Interviewer: What is the target, and where is its site?

Designer: It is a GCN5-related N-acetyltransferase from Bacillota. The site spans its N-terminal strand and a neighbouring helix.

Interviewer: The target sequence is: MTEIYCMTQKHKYWNETICLAEKSPWKAGPYLALKMKNNDFNTWERVFVACVNGKVAGFCTFAEKDELPEECKFTPFIGFVFVDEPYRGKRLSELMIQSAILYARELGYEKIYIMSGEIGLYEKYGFEKLGDYETIYGSIDQLFVKSTIL

The starting design, a 92-residue minibinder, is: MTILAGLRLSPGEDGFYLRVEDAEVDSGEPTFFIFPIDSPEEGVRRFFAFVAMLREEYPDAPIEREIGISPDVREESAEALRAAVAEYEARL

Predicted structure:
């Protein structure tokens, strides 16, 4: 049984998701865990979680900003996409992203964005690459977009 | 294949939850999208938005809809859900 939750801090899986982010081999995980511990989210921002048989298996964020300069007006973003190794191959990232797209449409957004270095993955989920963009850390990364309507 | 999309109004400590299920999941295991909602009207709007996304993603699959109300839901909320569903369907 797979369940996708749209979470705020009060959610029953909030703390388990923090633990997964801290322990993950992914370098951005501890940063997300700190944001969650501090509830460093705007009131409409969310953490999406995939649970398999009552266990947290993956997460992503829905947020206003990503690692782009303030003058870049792209919003909203799916970020921190992660699926724990035992649960890979179950399309969990796709399911979390579908849930985030539905949420974005409900908030009135017509488009949703992802910054990622992944090659081919988000194209399979129906995202279109807009180009390569410089982050606030000076690195270059791909910017993807998808319509929340289609 | 047939997709089953379910809307369920359930009470909880933090309010009501929209539960939407996808019946066509690999290995026969259902997938559930679960959103907190502020009102039954919001839940109906979100549910039919999800159904519309499923129709775009799976244009050749019939979609069956189920609407459930937990027995623990207050009658006032149950009536609001039923009225919101009827109004939405009358506009189709």
């Amino acid at each position: 049984m797979t369940e996708i939750y749209c979470m705020t801090q009060k959610h029953k899986y909030w703390n388990e998701t923090i633990c997964l982010a801290e322990k993950s081999p992914w370098k951005a995980g501890p940063y997300l865990a700190l944001k969650m511990k501090n509830n460093d989210f705007n009131t409409w921002e969310r953490v999406f979680v995939a649970c398999v048989n009552g266990k947290v298996a993956g997460f992503c964020t829905f947020a206003e900003k990503d690692e782009l300069p303030e003058e870049c007006k792209f919003t909203p973003f799916i970020g921190f996409v992660f699926v724990d190794e035992p649960y890979r191959g179950k399309r969990l990232s796709e399911l979390m992203i579908q849930s985030a797209i539905l949420y974005a449409r409900e908030l009135g957004y017509e488009k949703i964005y992802i910054m990622s270095g992944e090659i081919g993955l988000y194209e399979k989920y129906g995202f279109e690459k807009l180009g390569d963009y410089e982050t606030i850390y000076g690195s270059i990364d791909q910017l993807f977009v998808k319509s929340t309507i289609l | 294949m047939t997709i089953l999309a379910g809307l369920r109004l359930s009470p909880g400590e933090d309010g009501f939850y929209l539960r939407v299920e996808d019946a066509e999941v690999d290995s026969g295991e259902p997938t559930f999208f679960i959103f907190p909602i502020d009102s039954p009207e919001e839940g109906v709007r979100r549910f039919f938005a999800f159904v519309a996304m499923l129709r775009e993603e799976y244009p050749d699959a019939p979609i069956e809809r189920e609407i459930g109300i937990s027995p623990d839901v207050r009658e006032e909320s149950a009536e609001a859900l039923r009225a919101a569903v009827a109004e939405y369907e009358a506009r189709l």

How much is measured?

Designer: Nothing: however believable, the structures and binding effects are all computed predictions. Each round is compared with the incumbent, the best design so far.

Interviewer: The first round makes D14->M in a binder loop and F33->I in its third strand. What happens?

Designer: The start has no reliable pose, so the old contacts are unknown. The variant scores below it. Its placement is also uncertain, leaving the drop unexplained.

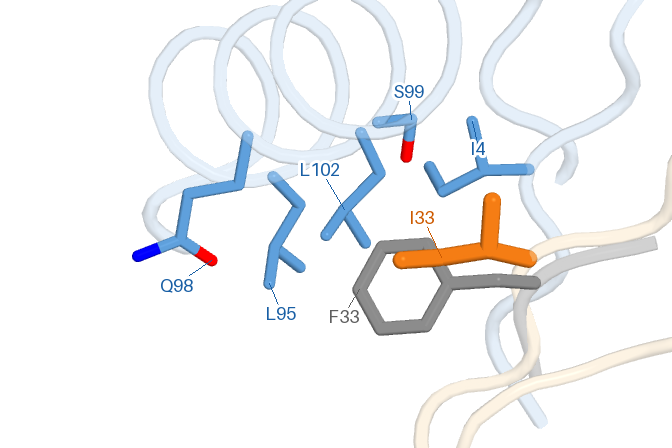
Binder edit F33->I, old side chain gray and new orange, with target I4, L95, Q98, S99 and L102 in blue. Dashes in these pictures mark polar contacts in a single prediction; the text counts only contacts that most of the models share.

Interviewer: And T31->D, in that strand?

Designer: The threonine's partners are likewise unknown. This variant is inferior by the score, with no dependable pose to say why.

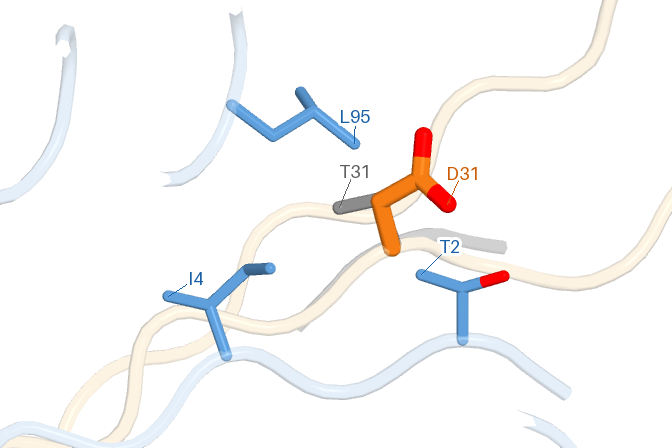
T31->D with target T2, I4 and L95.

Interviewer: What about P30->A in the third strand, with R46->Y in the first helix?

Designer: Neither old residue has assignable contacts. The pair scores far above the start and becomes the incumbent. Binder Y46 now rests against target L102, Y103 and E106, while A30 grazes target M1 and T2. The ring may cover a hydrophobic patch, and losing proline may help strand pairing, but their contributions cannot be separated.

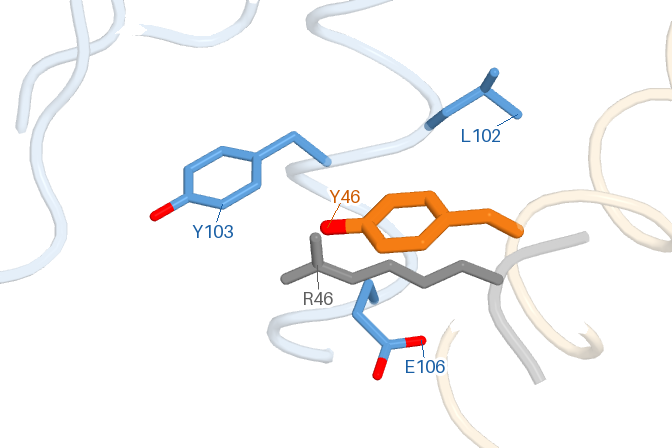
R46->Y with target L102, Y103 and E106.

Interviewer: Next, P36->M with M53->Q?

Designer: The binder's strand residue P36 brushes target C6, and its helical M53 lies against target Q98, I101 and L102. By the model, the variant is much less likely to bind, and its pose becomes uncertain. Polar glutamine may suit those hydrophobic neighbours poorly, though either edit could be responsible.

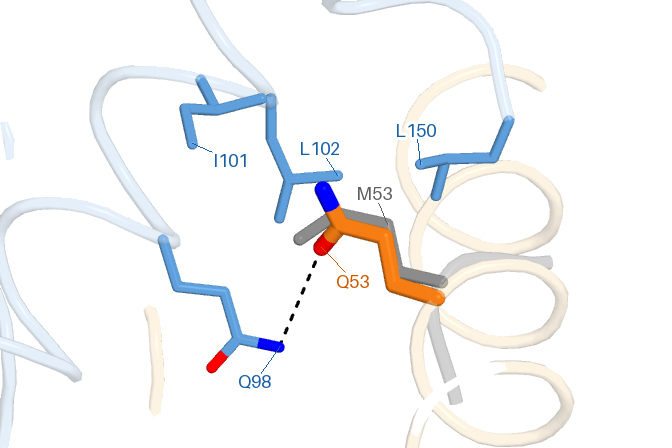
M53->Q with target Q98, I101, L102 and L150.

Interviewer: How do A30->N and Y46->H fare?

Designer: The alanine lightly meets target M1 and T2; the tyrosine covers target L102, Y103 and E106. Together the edits are predicted to destabilize the complex greatly. No clear pose remains. Perhaps the smaller, more polar histidine covers the patch less well, but asparagine may also contribute.

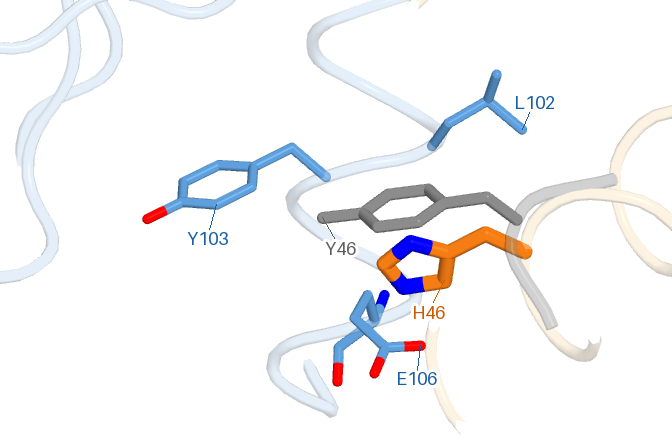
Y46->H, laid onto the earlier design's pose, with target L102, Y103 and E106.

Interviewer: And F35->M with A52->R?

Designer: From the binder's third strand, F35 sits against target C6, S99 and L102, while A52 in its helix meets target L150. The result is far inferior by the score and cannot be placed reliably. Losing the ring or adding a bulky charge beside leucine could each disturb packing.

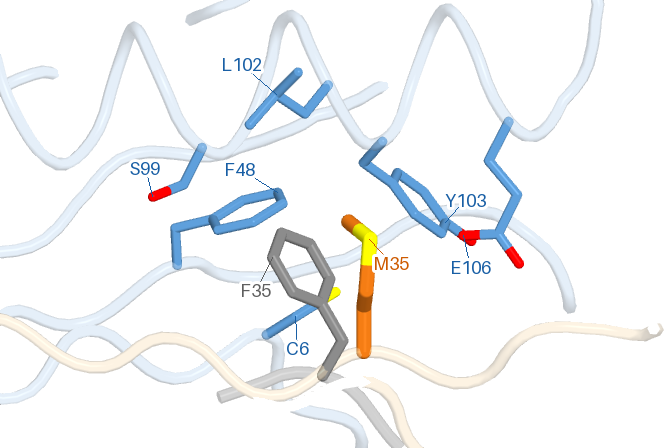
F35->M with target C6, F48, S99, L102, Y103 and E106.

Interviewer: What does E57->N do in the binder's first helix?

Designer: The glutamate lies near target E94, another negative charge. The variant scores about level, so the incumbent stays. Asparagine skims target Q98. Binder A30 gains a backbone hydrogen bond with target T2, and binder F35 reaches target F48, but binder F33 loses target S99. These changes may cancel.

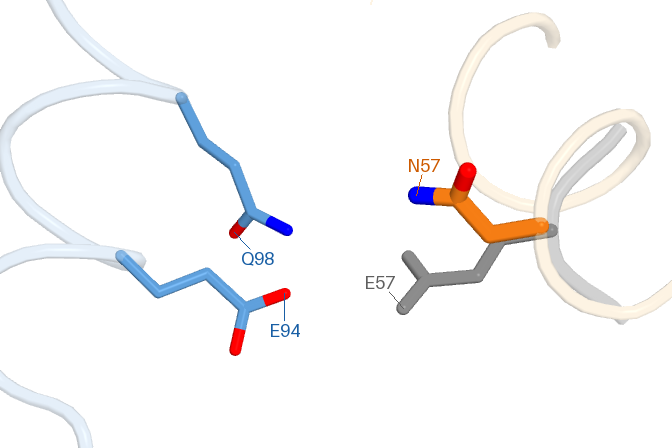
E57->N with target E94 and Q98.

Interviewer: And E29->Y, in the third strand?

Designer: That glutamate has no lasting target contact. The variant scores far below the incumbent and lacks a trustworthy pose. The contacts do not explain this.

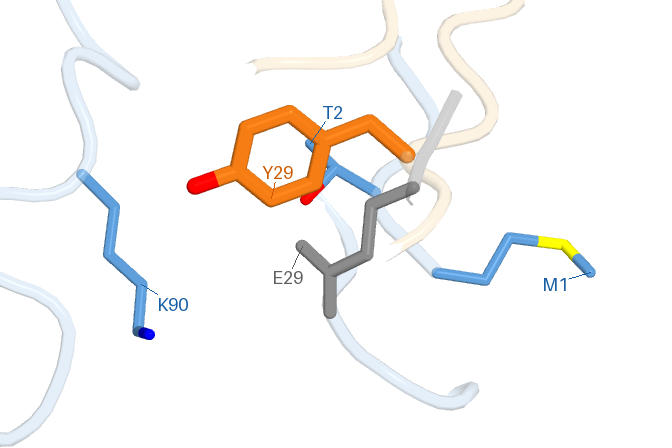
E29->Y with target M1, T2 and K90.

Interviewer: What of D22->E, in the second strand?

Designer: The aspartate has no consistent partner on the target. The edit is predicted to stabilize the complex and is carried forward. Glutamate just reaches target R91, so its extra length may bring opposite charges closer.

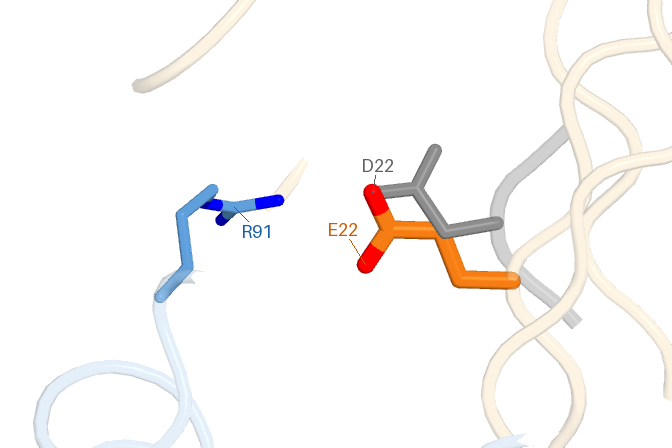
D22->E with target R91.

Interviewer: How does F35->S compare?

Designer: The ring contacts target C6, S99 and L102. With serine, binding is far less likely by the model, and no pose is convincing. This single edit suggests that a small polar group cannot replace the ring's packing.

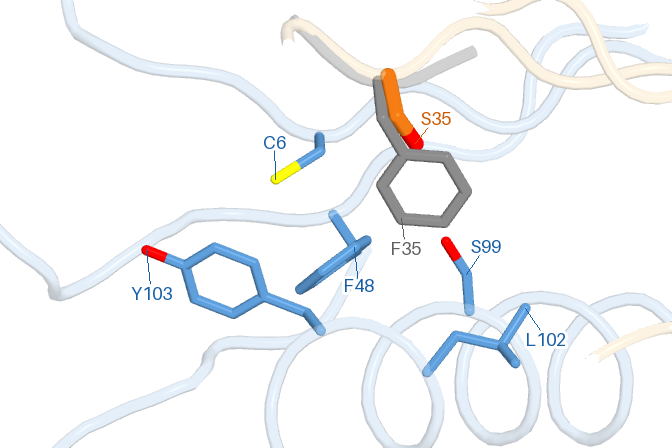
F35->S, laid onto the earlier design's pose, with target C6, F48, S99, L102 and Y103.

Interviewer: And E42->M, in the first helix?

Designer: The glutamate leans on target E106 despite their like charges. The score is essentially unchanged, and the edit is not kept. Methionine preserves the contact without the charge, suggesting that the repulsion costs little.

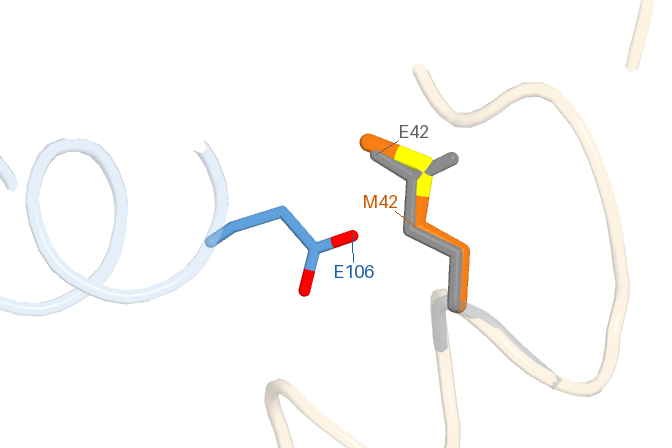
E42->M with target E106.

Interviewer: What happens with F35->V?

Designer: Again the old side chain meets target C6, S99 and L102. Valine is predicted to destabilize the complex severely, leaving its arrangement uncertain. Hydrophobicity alone seems insufficient; the ring's size and shape probably matter.

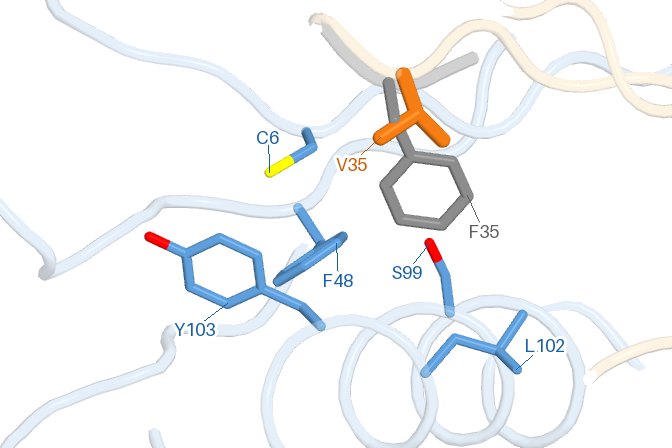
F35->V, laid onto the earlier design's pose, with target C6, F48, S99, L102 and Y103.

Interviewer: Then E42->I with F50->L, both in the first helix?

Designer: The glutamate touches target E106, and the phenylalanine target L102. This pair is far inferior by the score, with no settled pose. Since methionine is tolerated at binder position 42, suspicion falls on the lost ring, but branched isoleucine could also strain the helix.

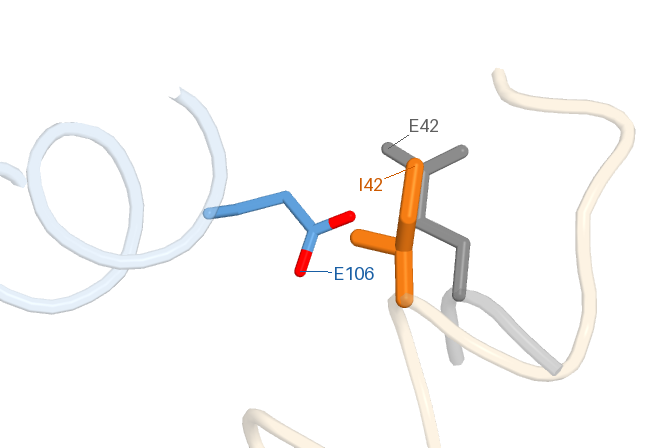
E42->I, laid onto the earlier design's pose, with target E106.

Interviewer: And V20->L, in the second strand?

Designer: The valine makes no persistent target contact. This variant is superior by the score and becomes the incumbent. Leucine grazes target L102, while binder A52 loses its packing with target L150. The longer side chain may fill out the hydrophobic cluster.

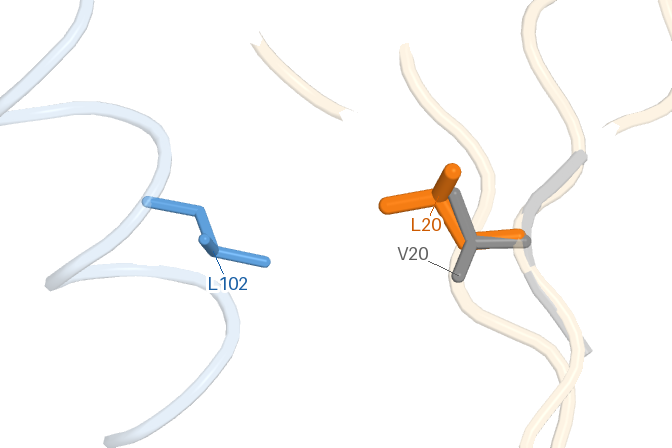
V20->L with target L102.

Interviewer: What about F35->D?

Designer: The ring still rests on target C6, S99 and L102. Aspartate scores far below it and yields no reliable pose. It probably sacrifices packing while putting a charge in largely nonpolar surroundings.

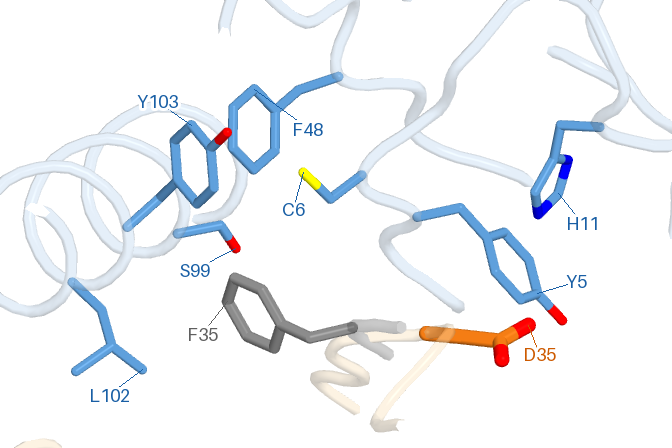
F35->D with target Y5, C6, H11, F48, S99, L102 and Y103.

Interviewer: And F32->W, in the third strand?

Designer: The phenylalanine lies against target M1 and E3, and its backbone hydrogen-bonds to that of target T2 and I4. By the model, binding is about equally likely, so the incumbent stands. Tryptophan retains those contacts, though binder I34 loses target E3. Backbone pairing apparently accommodates either ring.

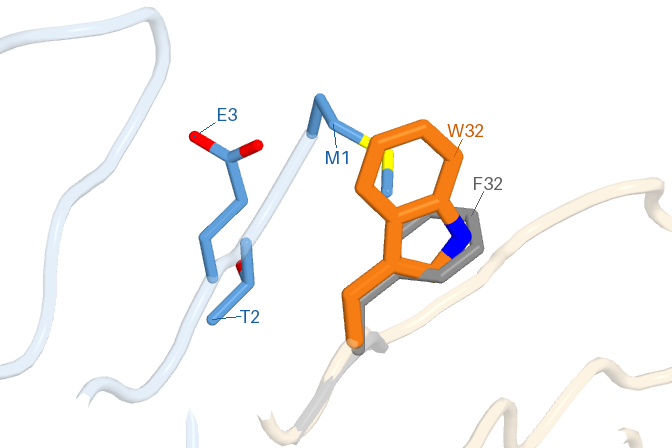
F32->W with target M1, T2 and E3.

Interviewer: How about Y58->W, in a binder loop?

Designer: The tyrosine only brushes target R91. The scores roughly tie, and tyrosine stays. Tryptophan makes the same glancing contact, so its extra surface probably goes unused.

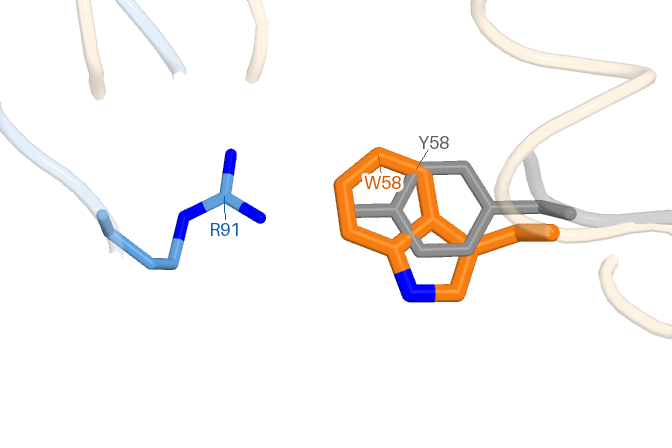
Y58->W with target R91.

Interviewer: And E56->R, in the first helix?

Designer: The glutamate is in faint contact with target L150. Predicted stability hardly moves, and the edit is dropped. Arginine sits more fully against that leucine, but contact with the target's terminal residue may be worth little.

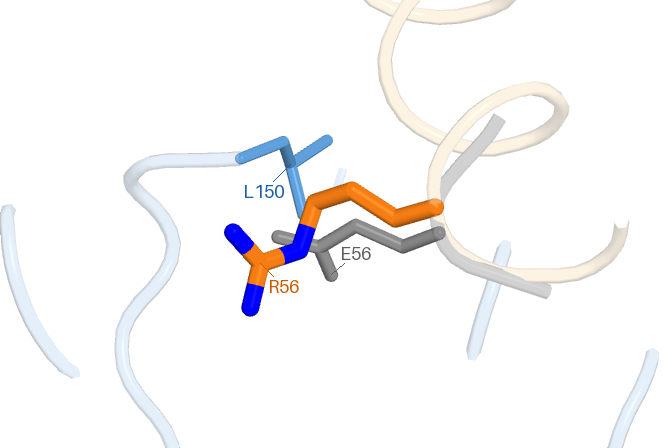
E56->R with target L150.

Interviewer: Which design ranks highest overall?

Designer: The one carrying V20->L, D22->E, P30->A and R46->Y. It scores far above the start and has a confidently predicted interface. Its sequence is: MTILAGLRLSPGEDGFYLRLEEAEVDSGEATFFIFPIDSPEEGVRYFFAFVAMLREEYPDAPIEREIGISPDVREESAEALRAAVAEYEARL

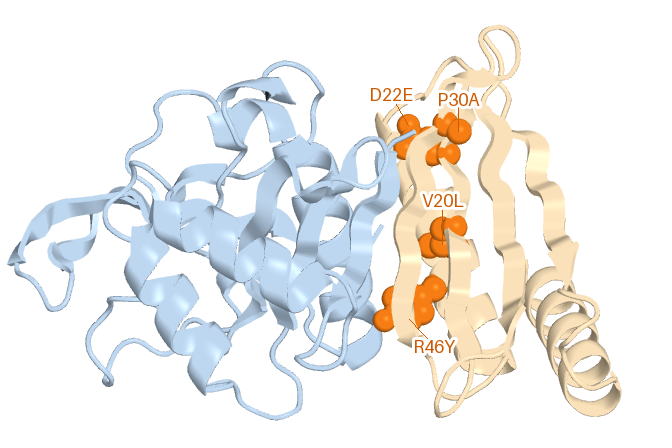
The final complex, target pale blue and binder pale orange, with side chains that differ from the start as orange spheres.

Interviewer: So what does this target want from a binder?

Designer: The predictions favor a paired strand beside a hydrophobic cluster. Binder F32 and I34 make backbone hydrogen bonds with target T2, I4 and C6, while binder F33 bridges target I4, L95 and S99. Binder F35, Y46, F50 and M53 surround target L102. Salt bridges join binder R19, R45 and E57 to target E3, E106 and R91, respectively.

On the binder, the clearest preference is phenylalanine at 35, and single edits also support leucine at 20 and glutamate at 22. Alanine at 30, tyrosine at 46, phenylalanine at 50 and methionine at 53 are supported only by paired edits. Positions 32, 42, 56, 57 and 58 each tolerate a substitution without gain. The predictions favor avoiding tyrosine at 29, and keeping smaller or more polar replacements out of the cluster around target L102.